# Mutating a minibinder against a single-stranded DNA cytosine deaminase-like protein

The target is a single-stranded DNA cytosine deaminase-like protein from Afrotheria, or possibly one domain of it.

Target sequence: MTMVAKDTWDFLFQYENLQFADGRNMTYLCYCVEEKNGDTPMLLHIDVLQNEVAGSHVEILFLSFMRRFLASIDQSLQEARESQVTWYISWSPCADCANTVATFLRERNNVHLRLFASRLYYRDVPEYQQGLRALKEAGAQVEIMSSLEFSDCWDHFVDHQGECFEPWEEMDENVEIFSQKLQDILETR

Starting binder sequence: SEAEAVANEYVFFLKNGLIPEAKEFYHANRPYEKVFRRQAREFAEESERRRGRRYGDDDDDRPRYRR

The predicted pose of the binder on its target:
Amino acid sequence: MTMVAKDTWDFLFQYENLQFADGRNMTYLCYCVEEKNGDTPMLLHIDVLQNEVAGSHVEILFLSFMRRFLASIDQSLQEARESQVTWYISWSPCADCANTVATFLRERNNVHLRLFASRLYYRDVPEYQQGLRALKEAGAQVEIMSSLEFSDCWDHFVDHQGECFEPWEEMDENVEIFSQKLQDILETR
Amino acid sequence: SEAEAVANEYVFFLKNGLIPEAKEFYHANRPYEKVFRRQAREFAEESERRRGRRYGDDDDDRPRYRR
Repeated sequence: MTMVAKDTWDFLFQYENLQFADGRNMTYLCYCVEEKNGDTPMLLHIDVLQNEVAGSHVEILFLSFMRRFLASIDQSLQEARESQVTWYISWSPCADCANTVATFLRERNNVHLRLFASRLYYRDVPEYQQGLRALKEAGAQVEIMSSLEFSDCWDHFVDHQGECFEPWEEMDENVEIFSQKLQDILETR
Repeated sequence: SEAEAVANEYVFFLKNGLIPEAKEFYHANRPYEKVFRRQAREFAEESERRRGRRYGDDDDDRPRYRR
């Protein structure tokens, strides 16, 4: 058992997509790894990561896991296995992490990343914007979490005890604001 | 009103960085959840509006990627 289900308050507090999200000093990453097997995707792994106080960022923790995961696959029968990775991340990556992930993706044409961020971290800082572009150029899909992604994340990663996800006020408005900003970033240069 | 008083206490915990207290208070007062979140959002927006009026406000107001 490696998964840590989030308390409902923790999820709501950490993933609320406020334009000014004071107090959210940690980054959380809910992710799953699936394998395409014909027409039926197969869930291989699911987990939640958070930044360590004096340690690595969640993106780096994920890459460490993913390298070990891929090394464990039986190489003697390697079909061109395709790994679909989905990230629900509370803050988009810093520049260094974005570039490190982009390098990983460029070196592995069988790993596909869909990255959904709740909020854009340092969205007006040029080197952070360039990191997001590097991810897109490396083949990642980079998007903003919408109500669908928040609901999916709630359903699969939160200890909701049967409660349905209820959107917070202005969620969709903030999705639009962040989505427009991200689009502007990714279409520049 | 009672709703306002309860929401003020929640916001007090948040603005003073008392996160475990805010969490416990929230769970103890679940019927007021929507009022809590609205008032906390309004407080955060008002705080940023005031900071945005000081020029040089492109510095350090933004959240940081945390460990």

All structures and binding outcomes described here come from computation, not from experiments.

## Trial 1: K23E+E45N

Lys23, in the binder's helix 2, lies against target Asp7 and Trp9 and forms a salt bridge with Asp10. Binder Glu45, in helix 3, sits near the like charge of target Glu170.

The pair is predicted to impair binding, and the starting design remains the parent sequence. The mutant cannot be placed reliably on the target, so its contacts are unknown. Putting a carboxylate beside Asp7 and Asp10 plausibly turns attraction into repulsion, though the effect of E45N cannot be separated out.

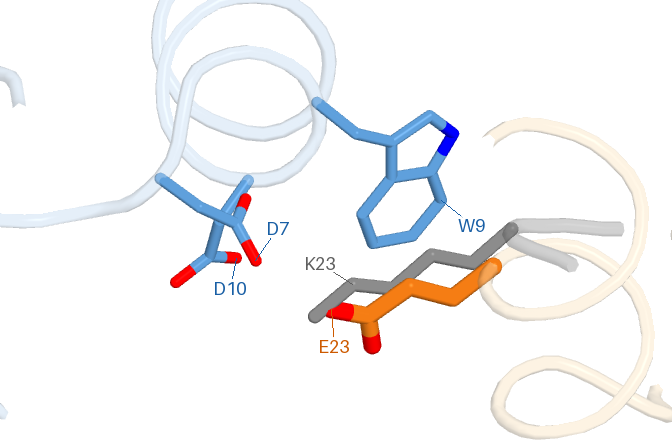
K23E beside target Asp7, Trp9 and Asp10, with the old side chain in gray, the new one in orange and target residues in blue. Each close-up shows one of several predicted models, with close polar atoms joined by dashes; the description keeps to bonds found in a majority of the models.

## Trial 2: R66N

Arg66, in the binder's C-terminal loop, only grazes target Thr27 and Asn51.

Predicted binding is essentially unchanged, and the mutation is not kept. Asn66 brushes target His57, while binder Arg37 gains contact with target Trp168. Exchanging one marginal loop contact for another probably matters little.

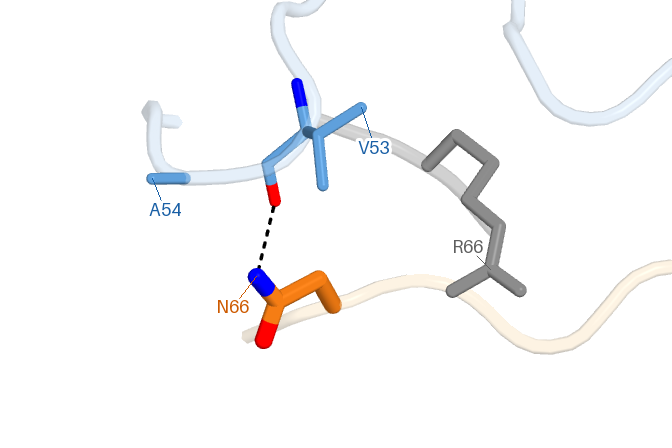
R66N with target Val53 and Ala54, the old binder superimposed on the new pose.

## Trial 3: F12Y+I19L

Binder Phe12, in helix 1, has no consistent contact with the target. Ile19, in helix 2, rests against target Trp9.

The modelled interface improves greatly, and this variant becomes the parent sequence. Tyr12 is no more engaged than Phe12 was, but Leu19 reaches target Phe13 as well as Trp9. The binder repositions, giving up its Lys34 salt bridge to target Glu166 and its Arg41 contact with target Leu18. Leucine branches farther from the backbone than isoleucine, which may suit both the helix and this aromatic patch. An indirect contribution from Tyr12 remains possible.

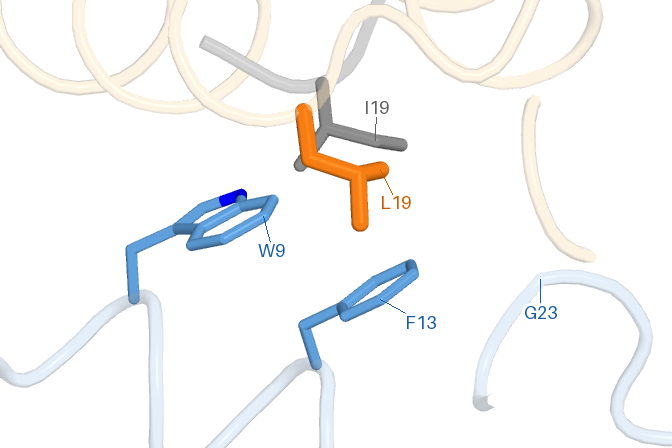
I19L with target Trp9, Phe13 and Gly23.

## Trial 4: R62M

In the parent sequence, loop residue Arg62 lies against target Tyr121 and Tyr122.

Methionine makes no appreciable difference to predicted binding, so arginine stays. Met62 finds no lasting partner on the target, suggesting that the arginine's contacts with the tyrosines contribute little.

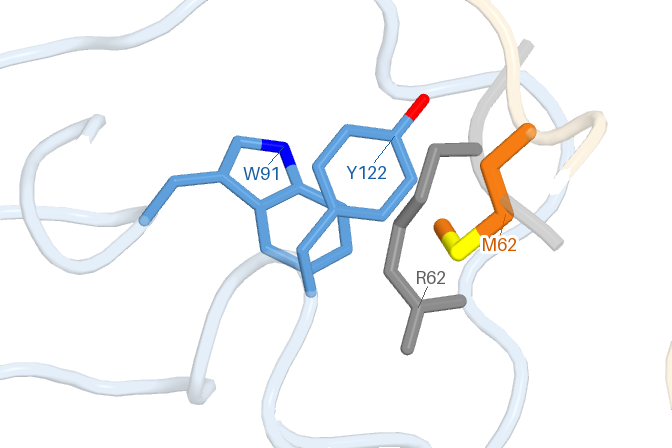
R62M with target Trp91 and Tyr122, the old binder overlaid on the new pose.

## Trial 5: E48A

Binder Glu48, in helix 3, sits against target Phe20.

The mutation is predicted to improve binding and joins the parent sequence. Ala48 still meets Phe20. As the binder settles into a new position, its Lys34 regains the salt bridge with target Glu166, its Arg41 returns to target Leu18, and its Tyr65 moves from target His57 to Asn25.

A methyl group is probably a better neighbour for an aromatic ring than a carboxylate is. Glu48 also lies near target Asp22 in the starting design, so relief of charge repulsion may help.

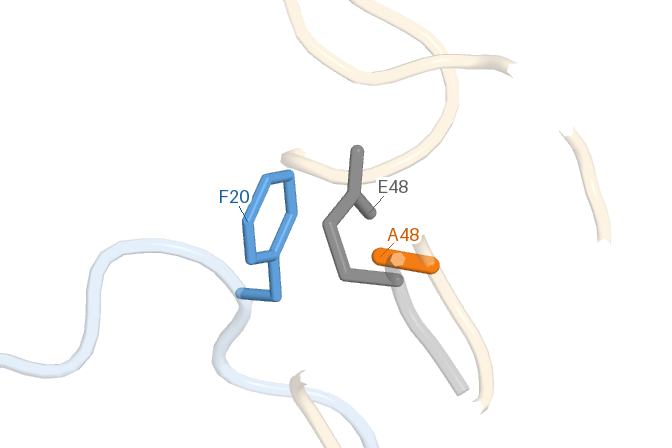
E48A with target Phe20.

## Trial 6: E4L+L19I

Binder Glu4, in helix 1, makes no persistent target contact. Leu19, which reverts here to its starting identity, touches target Trp9 and Phe13.

The modelled interface deteriorates, and neither mutation is carried forward. Leu4 does not engage the target, and Ile19 keeps Trp9 but loses Phe13. Binder Lys23 also fits less closely against target Asp10. Together with trial 3, this suggests that reaching Phe13 matters, although neither trial changes position 19 alone.

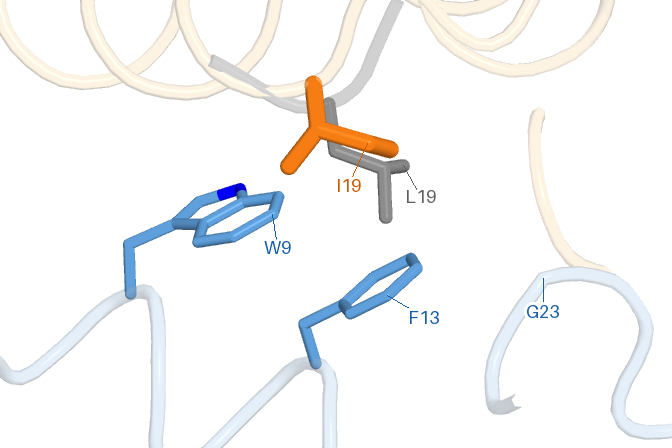
L19I with target Trp9, Phe13 and Gly23.

## Trial 7: D61P+R67W

In the binder's loop, Asp61 forms a salt bridge with target Arg123. The terminal Arg67 lightly touches target Asn25, Asn51 and His57.

Predicted binding holds level, and the parent sequence stands. The binder sits differently, with Pro61 against target Trp91 and Tyr121 and Trp67 lacking a regular partner. Binder Asp58 also moves away from the like charge of target Asp124. These changes may offset the lost salt bridge, or none may carry much weight.

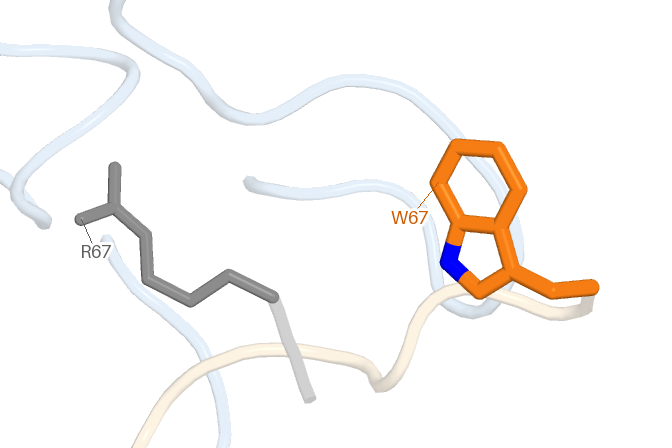
R67W with the old binder superimposed on the new pose and no target residue near enough to draw.

## Trial 8: R64P

Binder Arg64, also in the loop, makes only glancing contact with target Asn25.

The modelled interface is about as good as before, and proline is not adopted. Pro64 skims target His57 in an altered pose. Binder Asp58 leaves target Asp124, but binder Asp61 approaches target Asp22, and binder Tyr65 loses target Asn25. The loop seems to accept proline while trading one unfavourable charge pairing for another.

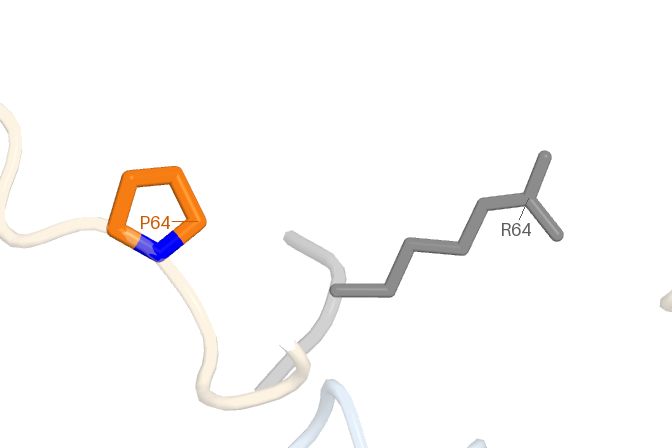
R64P with the old binder overlaid on the new pose and no target residue within drawing range.

## Trial 9: Y10F+A48V

Binder Tyr10, in helix 1, hydrogen-bonds to target Trp9, while binder Ala48 contacts target Phe20.

Together the mutations are predicted to impair binding severely, and both are discarded. No dependable bound structure emerges, so any explanation rests on chemistry. Phenylalanine lacks the hydroxyl that probably makes the hydrogen bond. Valine is less suited to a helix than alanine and may crowd Phe20. Either change, or both, could be responsible.

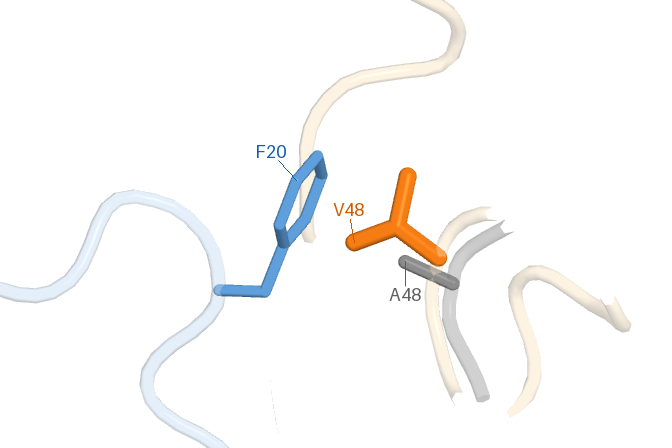
A48V with target Phe20, the variant superimposed on the earlier design's pose.

## Trial 10: A48G+R54Y

Both binder positions neighbour target Phe20: Ala48 rests on it, and loop residue Arg54 just reaches it.

There is little change in predicted binding, and the parent sequence is retained. Gly48 keeps only a faint contact with Phe20, and Tyr54 has no stable partner. The binder moves, and its Ser47 gains a hydrogen bond to target Asp22. Its Arg37 loses the salt bridge to target Glu16, while its Arg41 and Tyr65 lose packing against target Glu170 and Asn25, respectively. Tolerance of glycine suggests that removing glutamate matters more at position 48 than supplying a methyl group.

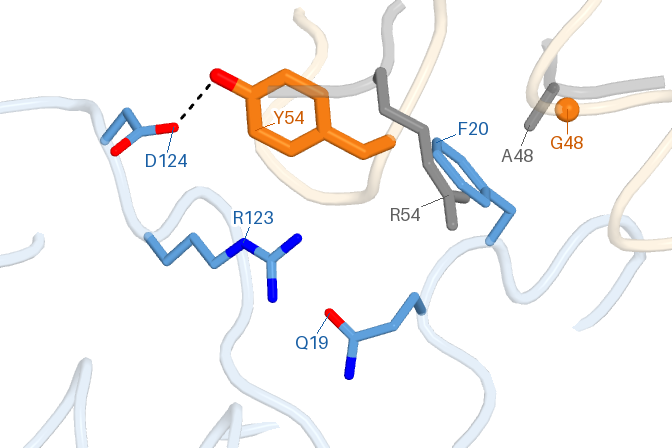
R54Y and A48G with target Gln19, Phe20, Arg123 and Asp124, the old binder overlaid on the new pose.

## Trial 11: L19F+P63W

Binder Leu19 contacts target Trp9 and Phe13, and binder Pro63 lies against target Trp91 and Tyr121.

The modelled interface neither improves nor deteriorates noticeably, so the pair is dropped. Phe19 keeps both aromatic partners and adds target Gly23, while Trp63 lies against target Asn25. Binder Arg67 gains a backbone hydrogen bond to target Tyr121, and binder Tyr65 and Asp58 part from target Asn25 and Asp124, respectively. Position 19 appears to have room for a larger hydrophobic group that still reaches Phe13, although opposing effects of the two mutations could be cancelling.

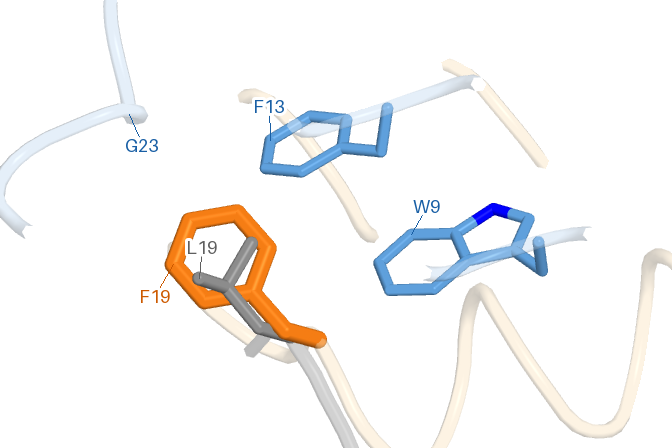
L19F with target Trp9, Phe13 and Gly23.

## Trial 12: P63D

Binder Pro63, which meets target Trp91 and Tyr121, now changes alone.

Binding is predicted to stay much the same, and proline remains. Asp63 holds no consistent contact with the target, so the proline's packing against these rings looks dispensable.

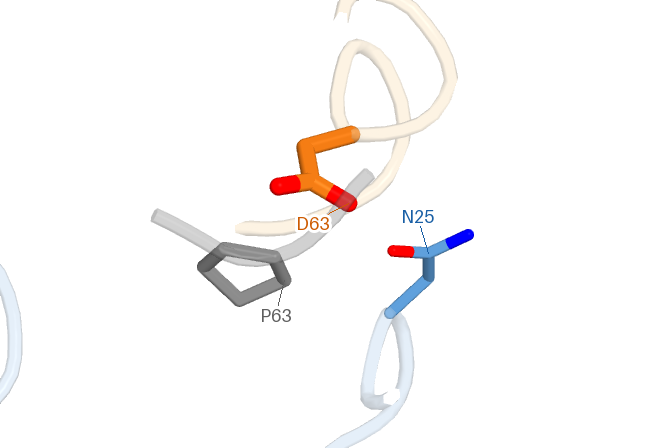
P63D with target Asn25, the old binder superimposed on the new pose.

## Trial 13: R54Y

Binder Arg54, at the fringe of target Phe20, is replaced with Ala48 left in place.

The computed outcome is neutral, leaving the parent sequence as it is. Tyr54 again fails to settle on the target. The binder adjusts, separating its Asp58 from target Asp124 and its Tyr65 from target Asn25. Since R54Y does little alone, it is unlikely to be masking a substantial cost of glycine in trial 10.

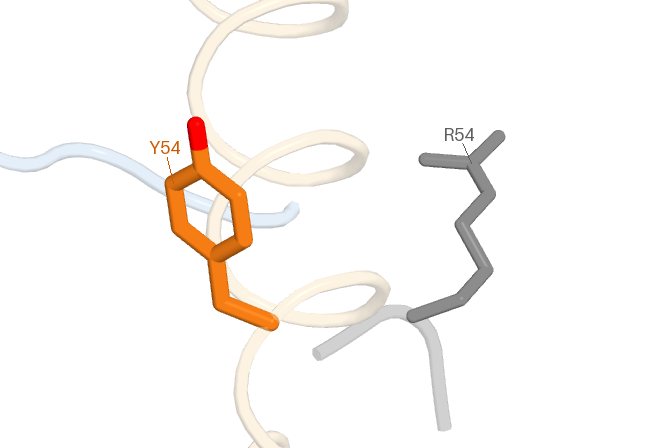
R54Y with the old binder overlaid on the new pose and no target residue close enough to show.

## Trial 14: R62E

This mutation reverses the charge of binder Arg62, which in the current parent sequence leans on target Tyr122.

Predicted binding hardly moves, and the mutation is set aside. Glu62 hydrogen-bonds to Tyr122, and binder Asp58 is no longer near target Asp124. With arginine, methionine and glutamate all faring alike, position 62 seems to have little chemical preference.

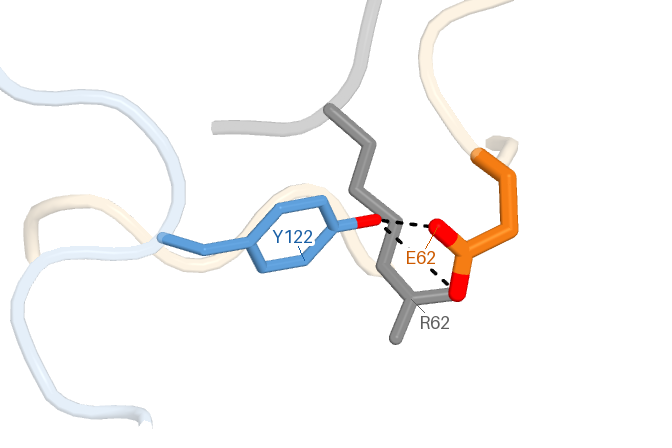
R62E with target Tyr122, the old binder superimposed on the new pose.

## Trial 15: A44L+R64P

Binder Ala44, in helix 3, scarcely reaches target Phe20, and binder Arg64 grazes target Asn25.

The modelled interface improves, and both mutations are kept. Leu44 lies against target Phe20 and Asp22, whereas Pro64 only brushes target Asn25, Tyr121 and Tyr122. Binder Arg38 fits more closely against target Glu169, and binder Asp58 and Tyr65 draw away from target Asp124 and Asn25, respectively.

R64P alone is neutral on the same parent sequence in trial 8, so A44L probably supplies the gain. Its longer side chain appears to fill space beside Phe20 that alanine leaves open.

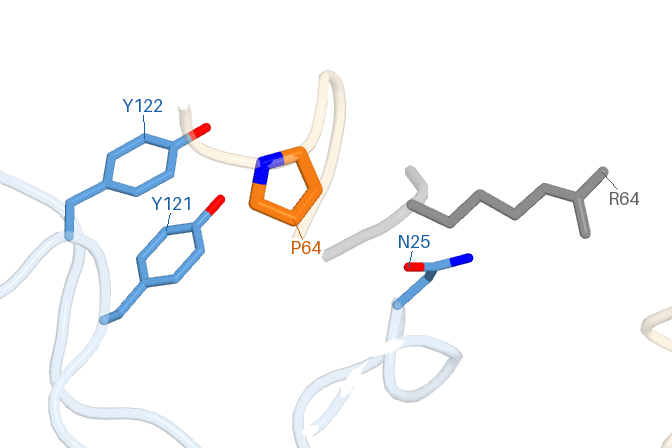
R64P with target Asn25, Tyr121 and Tyr122, the old binder overlaid on the new pose.

## The resulting design and the target's preferences

The best design carries F12Y+I19L+A44L+E48A+R64P. Its interface is modelled with confidence, and its predicted binding is far better than that of the starting design.

Final binder sequence: SEAEAVANEYVYFLKNGLLPEAKEFYHANRPYEKVFRRQAREFLEESARRRGRRYGDDDDDRPPYRR

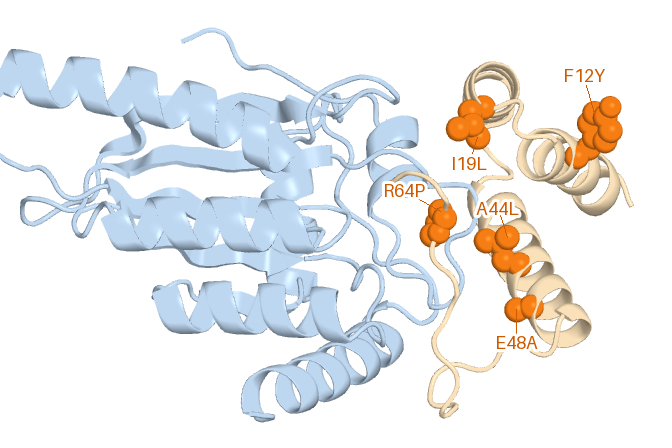
The whole final complex, with the target in pale blue, the binder in pale orange and side chains that differ from the start as orange spheres.

The predictions favor hydrophobic cover for two aromatic patches on the target. At target Trp9 and Phe13, binder position 19 seems to need a side chain that reaches both rings: leucine does, and phenylalanine appears tolerated. Around it, binder Tyr10 hydrogen-bonds to Trp9, Tyr26 rests against the same ring, and Leu14 meets Phe13. At target Phe20, the favored arrangement is leucine at binder position 44 with a small, uncharged residue such as alanine at 48.

The modelled interface also pairs the binder's basic residues with the target's acidic ones: Lys23 with Asp10, Arg30 with Glu163, Lys34 with Glu166, Arg37 with Glu16, Arg38 with Glu169, Arg41 with Glu169 and Glu170, and Arg51 and Arg53 with Asp22. Of these, only Lys23 is mutated, so support for the rest is structural.

The predictions argue against glutamate at binder position 48. On the weaker evidence of paired mutations, they also discourage isoleucine at 19, an acid at 23, valine at 48 and removal of the Tyr10 hydroxyl. Mutations confined to the binder's C-terminal loop leave predicted binding about the same, making the helical positions that face target Trp9, Phe13 and Phe20 the more promising places to work.